# A minibinder for a DUF2147 domain-containing protein

A surface that mixes positive charge with hydrocarbon poses two problems at once. Its charged groups need water or polar partners, while its nonpolar groups are best covered by side chains of matching shape. The site considered here, on a DUF2147 domain-containing protein from Rhodobacterales, is such a surface, with arginine-rich strands and loops running among aliphatic and aromatic residues. A 67-residue minibinder meets it with two helices and the loop between them.

Target sequence: MKKYLAIAVLLIATAGTAMANSPTGIWQLHRSKTNGIDHLNVQFGACGNAVCARIIEAIGVNGRPVASYPHVGKTIIRNMVHQGGGKYAGGTIWDPRRDKTFALEMQVRGGRIRAEACANAVLCRSFRWSRIR

Starting binder: NIMTKEEIIEKIEERLEDIDDLMGPVLSNSGIGGTTKEEDREEDEEENIKSIKKSLKVIKELIEMLQ

Backbone model:
Amino acid sequence: MKKYLAIAVLLIATAGTAMANSPTGIWQLHRSKTNGIDHLNVQFGACGNAVCARIIEAIGVNGRPVASYPHVGKTIIRNMVHQGGGKYAGGTIWDPRRDKTFALEMQVRGGRIRAEACANAVLCRSFRWSRIR
Amino acid sequence: NIMTKEEIIEKIEERLEDIDDLMGPVLSNSGIGGTTKEEDREEDEEENIKSIKKSLKVIKELIEMLQ
């Protein structure tokens, strides 16, 4: 009996040129040492007419995946609507450690995102994130 | 209508909680993030300090309303 061989998987995602101002792809979201976690890797992609990001893994301070991390698969960024020129707004970011959600704006340029999360009209925090892929 | 003292205190507490929630990761090494690359941190820290100062100004104004 011949096996059906499905090994010739091409993985060569065309290097999809992630559009210069699109967040689609995998990003290193933040750097934190809480609970032995150095950073989260997240995957941005479409969610309806907007962009969302899902946690795909947590990387420990030792550089290895943290298998016990409980939030893999959960959506951390929701409903980011493109405003033009690589700007995204109207959505939110969820802090899984504090279980708090903030309004989010992002400016995407190539392999970088400048993000701003706001708790209210006057209190905002700025971050910069880097693309991995 | 004029806010009661209790309403003013609640607003102060809400804003203090907002600072802890959003800025705690900067101070406590946790949360939704810091800036990934060291060379970008100075600019982001300056913006975050400006934002904290704006929030503290609002809290000060609320405290003045209690007096």
């Amino acid at each position: 009996m011949k096996k059906y061989l499905a090994i010739a998987v091409l993985l060569i995602a065309t290097a999809g040129t992630a559009m210069a101002n699109s967040p689609t792809g995998i990003w290193q979201l933040h750097r934190s040492k809480t609970n032995g976690i150095d950073h989260l890797n997240v995957q941005f992609g479409a969610c309806g007419n907007a962009v969302c990001a899902r946690i795909i893994e947590a990387i420990g301070v030792n550089g290895r995946p943290v298998a016990s991390y409980p939030h893999v698969g959960k959506t951390i960024i929701r409903n980011m609507v493109h405003q033009g020129g690589g700007k995204y707004a109207g959505g939110t970011i969820w802090d899984p450690r504090r279980d708090k959600t903030f309004a989010l704006e992002m400016q995407v340029r190539g392999g970088r995102i400048r993000a701003e999360a706001c708790a209210n009209a006057v209190l905002c925090r700025s971050f910069r994130w880097s693309r991995i892929r | 209508n004029i806010m009661t003292k209790e309403e003013i205190i609640e607003k102060i507490e809400e804003r203090l909680e907002d600072i802890d929630d959003l800025m705690g990761p900067v101070l406590s090494n946790s949360g939704i993030g810091g800036t990934t690359k060291e060379e970008d941190r100075e600019e982001d820290e300056e913006e975050n300090i400006k934002s904290i100062k704006k929030s503290l100004k609002v809290i000060k104004e609320l405290i003045e309303m209690l007096q």

All structures and shifts in binding described here come from computation, and none has been measured. Each mutant makes one change to the working design, meaning the best binder so far, and is compared with it.

## D21→M

Binder D21, in helix 1, lies against target K100 and F102 and forms a salt bridge with the lysine. The D21→M mutant is predicted to keep its affinity. Methionine rests on target R98 and K100, so contact with their hydrocarbon stems may offset the lost ion pair. The working design keeps D21.

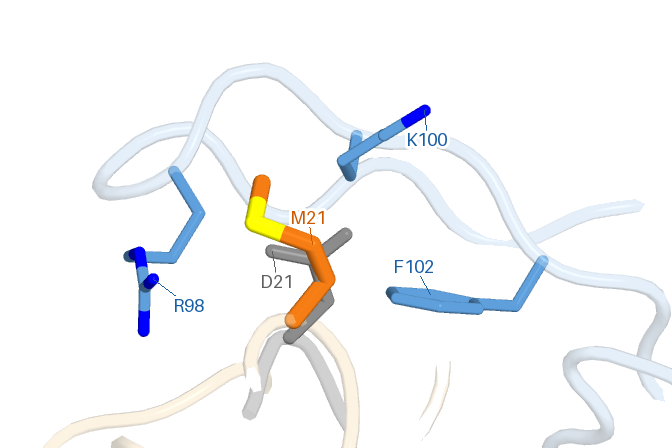
D21→M beside target R98, K100 and F102, with the old side chain gray, the new one orange and target residues blue. Here and below, any dashes link polar atoms that lie close in one sampled model; the text goes by what most predictions agree on, which may be fewer bonds.

## G24→Y

G24, in the binder's loop, only grazes target R98. With G24→Y, the modelled association is on par with that of the working design. Tyrosine also just brushes R98, although binder P25 now leans on that arginine. The ring apparently finds little to cover, and the change is not kept.

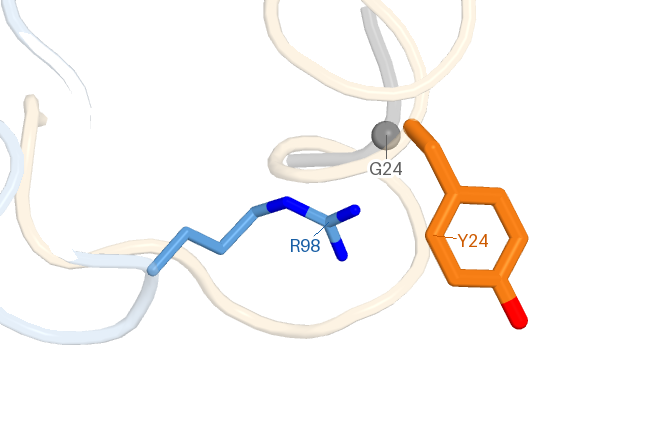
G24→Y near target R98.

## G33→F

Further along the loop, binder G33 makes faint contact with target H30 and F127. Bearing G33→F, the binder is predicted to bind more strongly.

The new ring settles against target I93, D95, F102, A117, R125 and F127. Next door, binder I32 gains contact with target L29 and a backbone hydrogen bond to target W129. Phenylalanine probably fills a largely hydrophobic hollow that glycine, having no side chain, cannot reach into. This mutant becomes the working design.

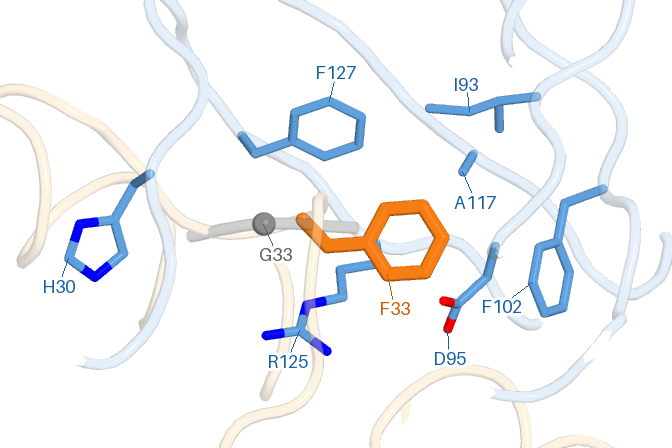
G33→F among target I93, D95, F102, A117, R125 and F127.

## G34→S

Binder G34, also in the loop, lightly touches target H30, F127, R128 and W129. The G34→S mutant is computed to bind much like the working design. Serine lies against H30 and hydrogen-bonds to its backbone, while binder E39 gains a salt bridge to target R112. Such polar bonds replace bonds to water, which may explain the absence of a net gain. G34 stays.

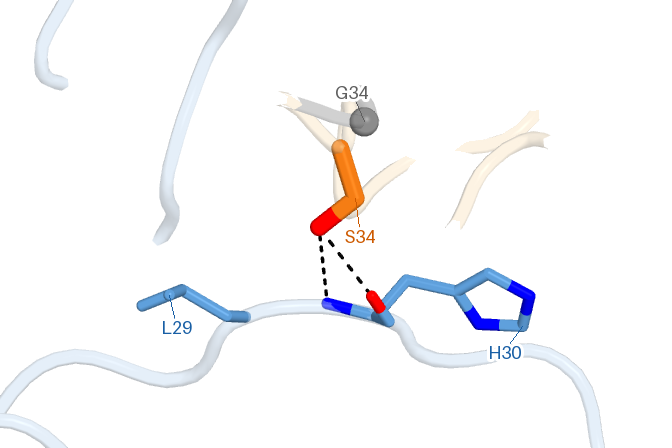
G34→S beside target L29 and H30.

## D18→S

In helix 1, binder D18 rests on target A119 and hydrogen-bonds to target N120. In the model, D18→S leaves affinity about unchanged. Serine loses the hydrogen bond and only skims target A119, N120 and L123, suggesting that the aspartate's contacts contribute little. The change is set aside.

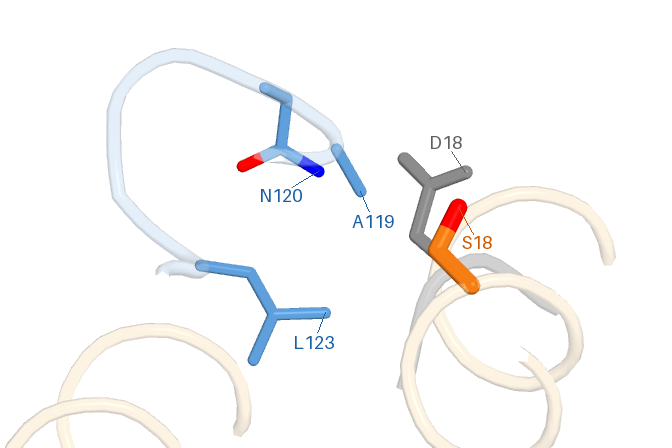
D18→S near target A119, N120 and L123.

## E43→K

Binder E43, in helix 2, forms salt bridges with target R114 and R128. Carrying E43→K, the binder is expected to bind about as well as the working design. Lysine scarcely reaches R128, and binder D40 also loses its bridge to that arginine. The contacts do not explain why this charge reversal is tolerated. E43 is retained.

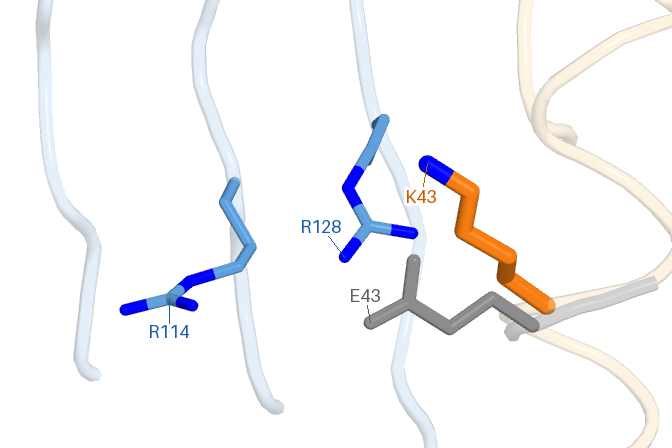
E43→K with target R114 and R128.

## E43→M

The same binder glutamate, paired with target R114 and R128, now becomes an uncharged residue. The E43→M mutant loses predicted affinity.

Methionine lies along R128 without pairing its charge. Elsewhere, binder K37 comes close to the like-charged target R112, and binder I32 loses its backbone hydrogen bond to target W129. Since lysine also gives up the salt bridges, their loss alone is an insufficient explanation, and these secondary shifts may contribute. The working design keeps E43.

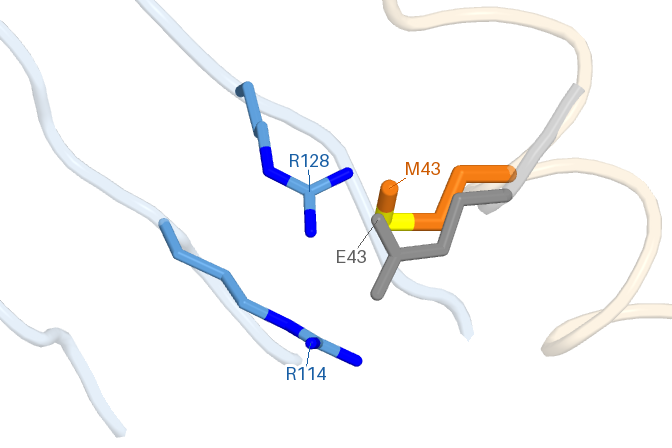
E43→M with target R114 and R128.

## F33→W

In the binder's loop, F33 sits against target I93, D95, F102, A117, R125 and F127. With F33→W, the computed association is disfavored relative to the working design. Tryptophan contacts target R31 and I93 but leaves the rest of that patch, and binder I32 loses its backbone bond to target W129. The indole is probably too large for the space that suits a phenyl ring. F33 stays.

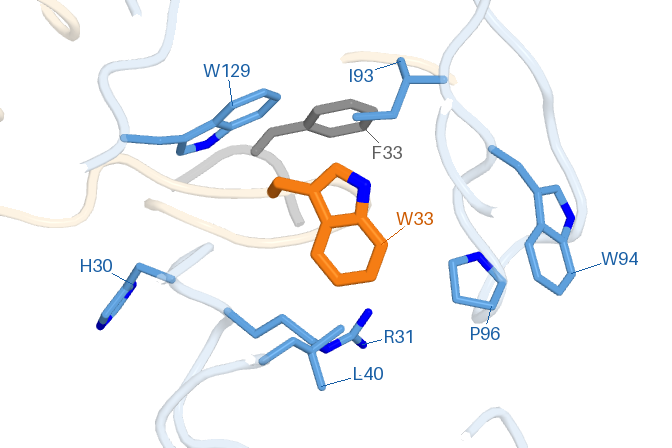
F33→W among target H30, R31, L40, I93, W94, P96 and W129.

## F33→K

Here a flexible, charged chain replaces the binder ring that touches target I93, F102, R125 and their neighbours. Bearing F33→K, the binder is predicted to bind less strongly.

Lysine finds no lasting contact, and the binder shifts on the target. Binder I32 leaves target L29, I93 and D95, while binder D21 and P25 pick up contacts with target R98. A mostly nonpolar hollow bordered by arginine is probably a poor place for a positive charge. The change is discarded.

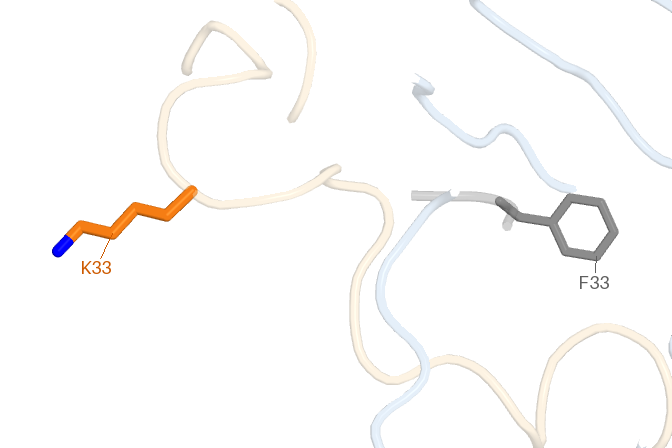
F33→K, with the old binder superimposed on the new pose and no target residue near enough to be drawn.

## D18→Y

Binder D18, touching target A119 and hydrogen-bonded to N120, now becomes aromatic. The D18→Y mutant is essentially no different from the working design in predicted binding. Tyrosine keeps the A119 contact without the hydrogen bond, and binder E39 gains a salt bridge to target R112. With both serine and tyrosine tolerated, this helix 1 position looks permissive. D18 remains.

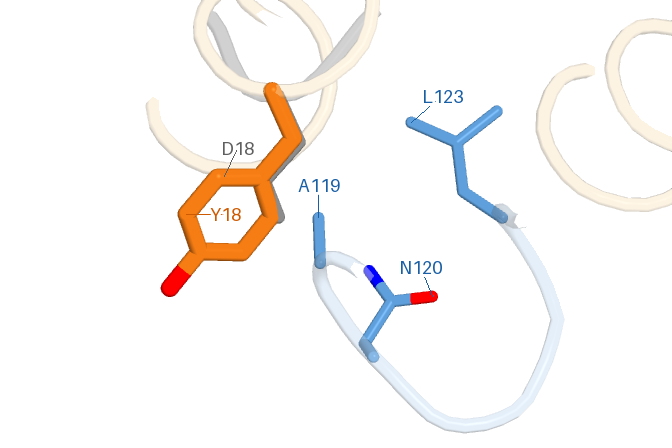
D18→Y near target A119, N120 and L123.

## L22→Y

Binder L22, in helix 1, nestles among target F102, A117, C118, A119, L123, C124 and R125, and its backbone hydrogen-bonds to R125. In the model, L22→Y lowers affinity sharply.

Tyrosine hydrogen-bonds to the backbone of R125 but loses touch with A117, C118 and A119. Binder M23 also comes away from target L123 and R125, and binder I32 from target D95. The long, rigid ring probably cannot seat where leucine does, and so disturbs the surrounding fit. L22 is kept.

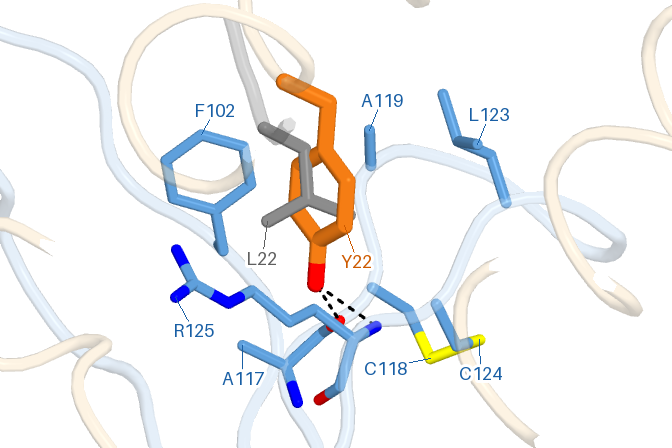
L22→Y among target F102, A117, C118, A119, L123, C124 and R125.

## S51→M

In helix 2, binder S51 hydrogen-bonds to the backbone of target V122 and C124. Carrying S51→M, the binder is expected to match the working design. Methionine lies against target L123 and C124, while binder D44 loses contact with target S126. Nonpolar contact may roughly repay the lost hydrogen bonds. The change is not carried forward.

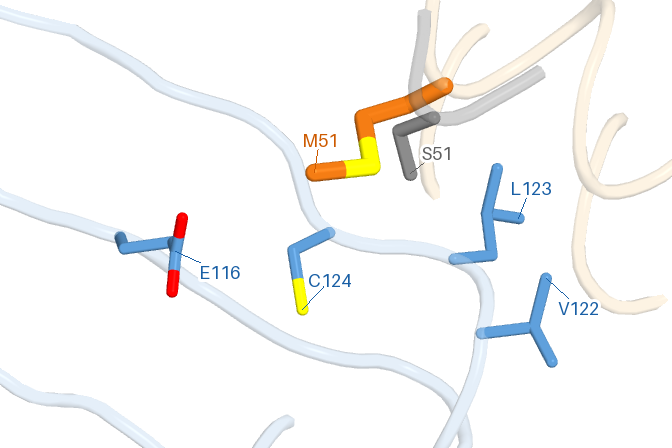
S51→M near target E116, V122, L123 and C124.

## S51→A

Alanine removes the hydroxyl that links binder S51 to the target backbone at V122 and C124. The S51→A mutant keeps its predicted affinity. Alanine makes only slight contact with target V122, L123 and C124, and binder K54 now rests on V122. The serine's hydrogen bonds thus appear dispensable even without a larger side chain to compensate. S51 stays.

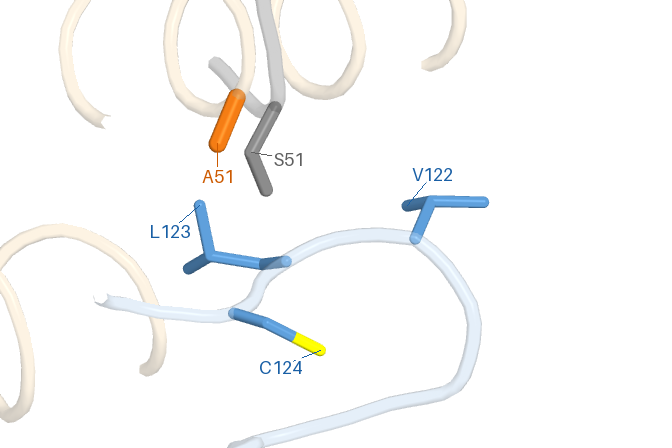
S51→A near target V122, L123 and C124.

## R15→Y

Binder R15, in helix 1, just reaches target N120 and V122. With R15→Y, the modelled association is level with that of the working design. Tyrosine makes fuller contact with both, but at what seems to be the rim of the interface it may bury too little surface to matter. R15 is retained.

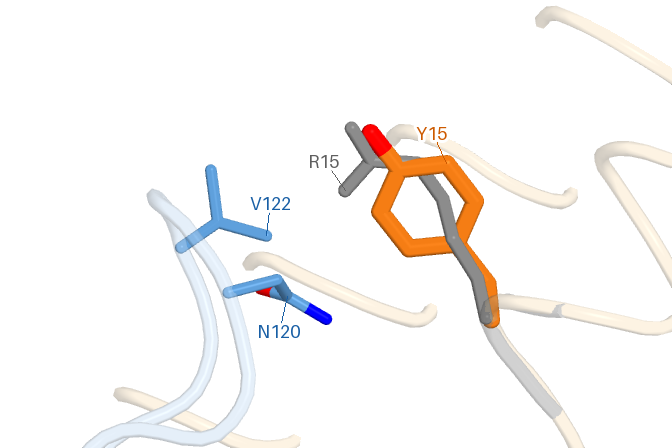
R15→Y beside target N120 and V122.

## L27→N

L27, in the binder's loop, has no consistent contact with the target. Bearing L27→N, the binder is predicted to bind more strongly.

Asparagine merely brushes target R97, so direct contacts do not account for the gain. A polar residue may suit an exposed position better, or asparagine, which is common in turns, may favor the loop's bound shape. This mutant becomes the working design, carrying both F33 and N27.

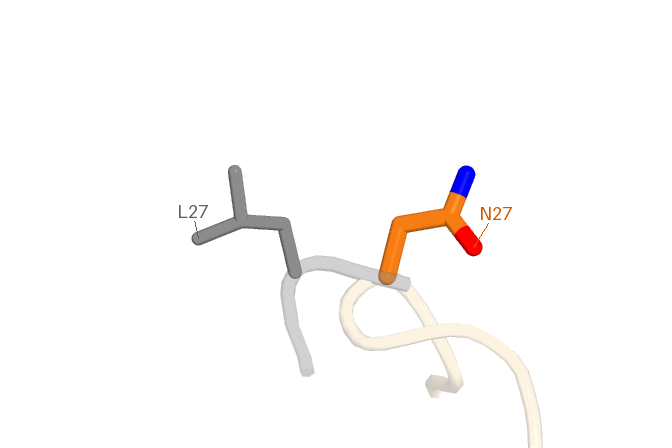
L27→N, with no target residue near enough to be drawn.

## L22→I

In this working design, binder L22 touches target F102, A117, A119, L123, C124 and R125. The L22→I mutant is computed to be a weaker binder.

Isoleucine keeps most of these neighbours and the backbone bond to R125, exchanging C124 for C118, while binder D20 loses a backbone hydrogen bond to target R98. Isoleucine has leucine's size but branches nearer the backbone. Taken with the tyrosine result, this suggests that the site is selective for shape. L22 stays.

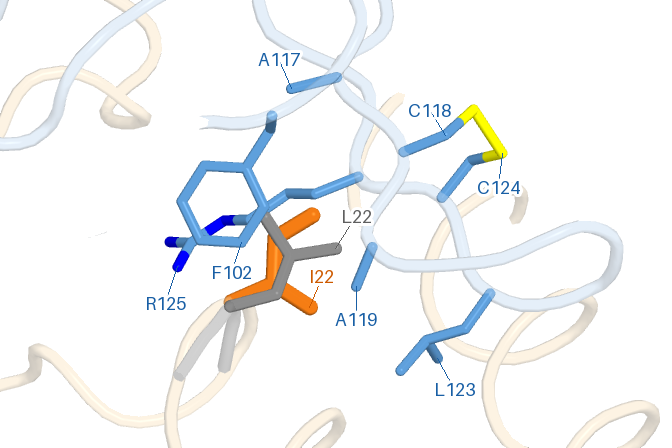
L22→I among target F102, A117, C118, A119, L123, C124 and R125.

## K54→W

Binder K54, in helix 2, makes glancing contact with target V122. Carrying K54→W, the binder is expected to be far weaker than the working design. Tryptophan lies against V122, and the distant binder G34 loses its backbone hydrogen bond to target W129. These small differences do not explain so large a loss. The change is discarded.

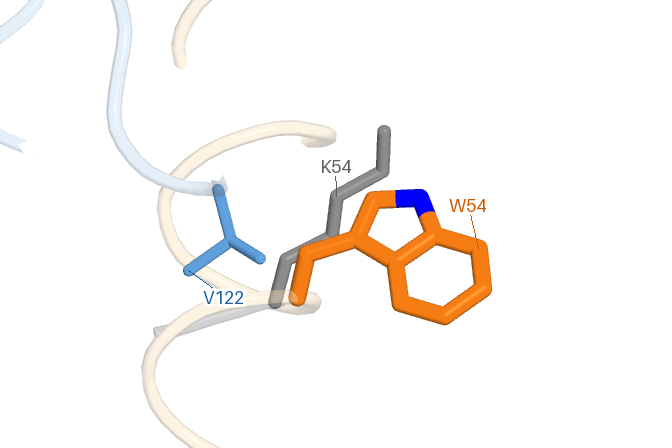
K54→W beside target V122.

## The design with G33→F and L27→N

The best design overall carries G33→F and L27→N. It is predicted to bind far better than the starting binder, and its interface is modelled with confidence.

Final sequence: NIMTKEEIIEKIEERLEDIDDLMGPVNSNSGIFGTTKEEDREEDEEENIKSIKKSLKVIKELIEMLQ

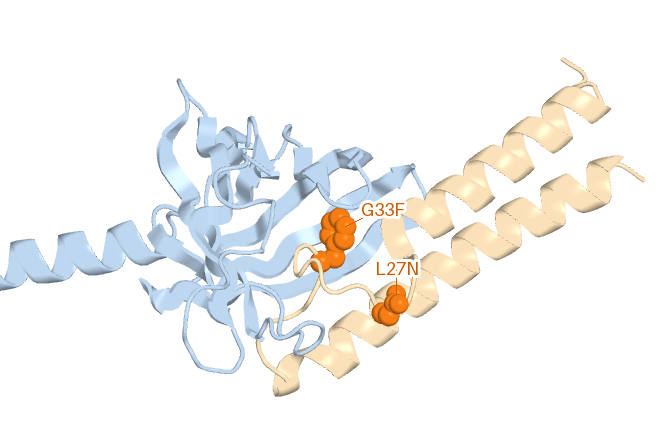
The whole final complex, with the target pale blue, the binder pale orange and the side chains from G33→F and L27→N as orange spheres.

## What this target wants from a binder

The predictions favor a closely fitted hydrophobic centre. Binder L22 and F33 both meet target F102, A117 and R125, with binder I19, M23 and I32 covering nonpolar surface nearby. Leucine is preferred to isoleucine or tyrosine at position 22, and phenylalanine to glycine, tryptophan or lysine at 33. At loop position 27, asparagine is favored over leucine despite making little contact.

Around this centre, acidic binder residues meet the target's positive charges. E17, D20 and D21 pair with target R98 or K100, while E39, D40, E43 and D44 face target R112, R114 and R128. Some of these pairs appear replaceable, since the models accept methionine at 21 and lysine at 43. Binder positions 15, 18, 24, 34 and 51 also tolerate the changes tried, without benefit.

The predictions therefore favor keeping binder L22, F33 and N27 and avoiding methionine at 43 and tryptophan at 54. Added bulk is favored only at position 33, and there only as a phenyl ring.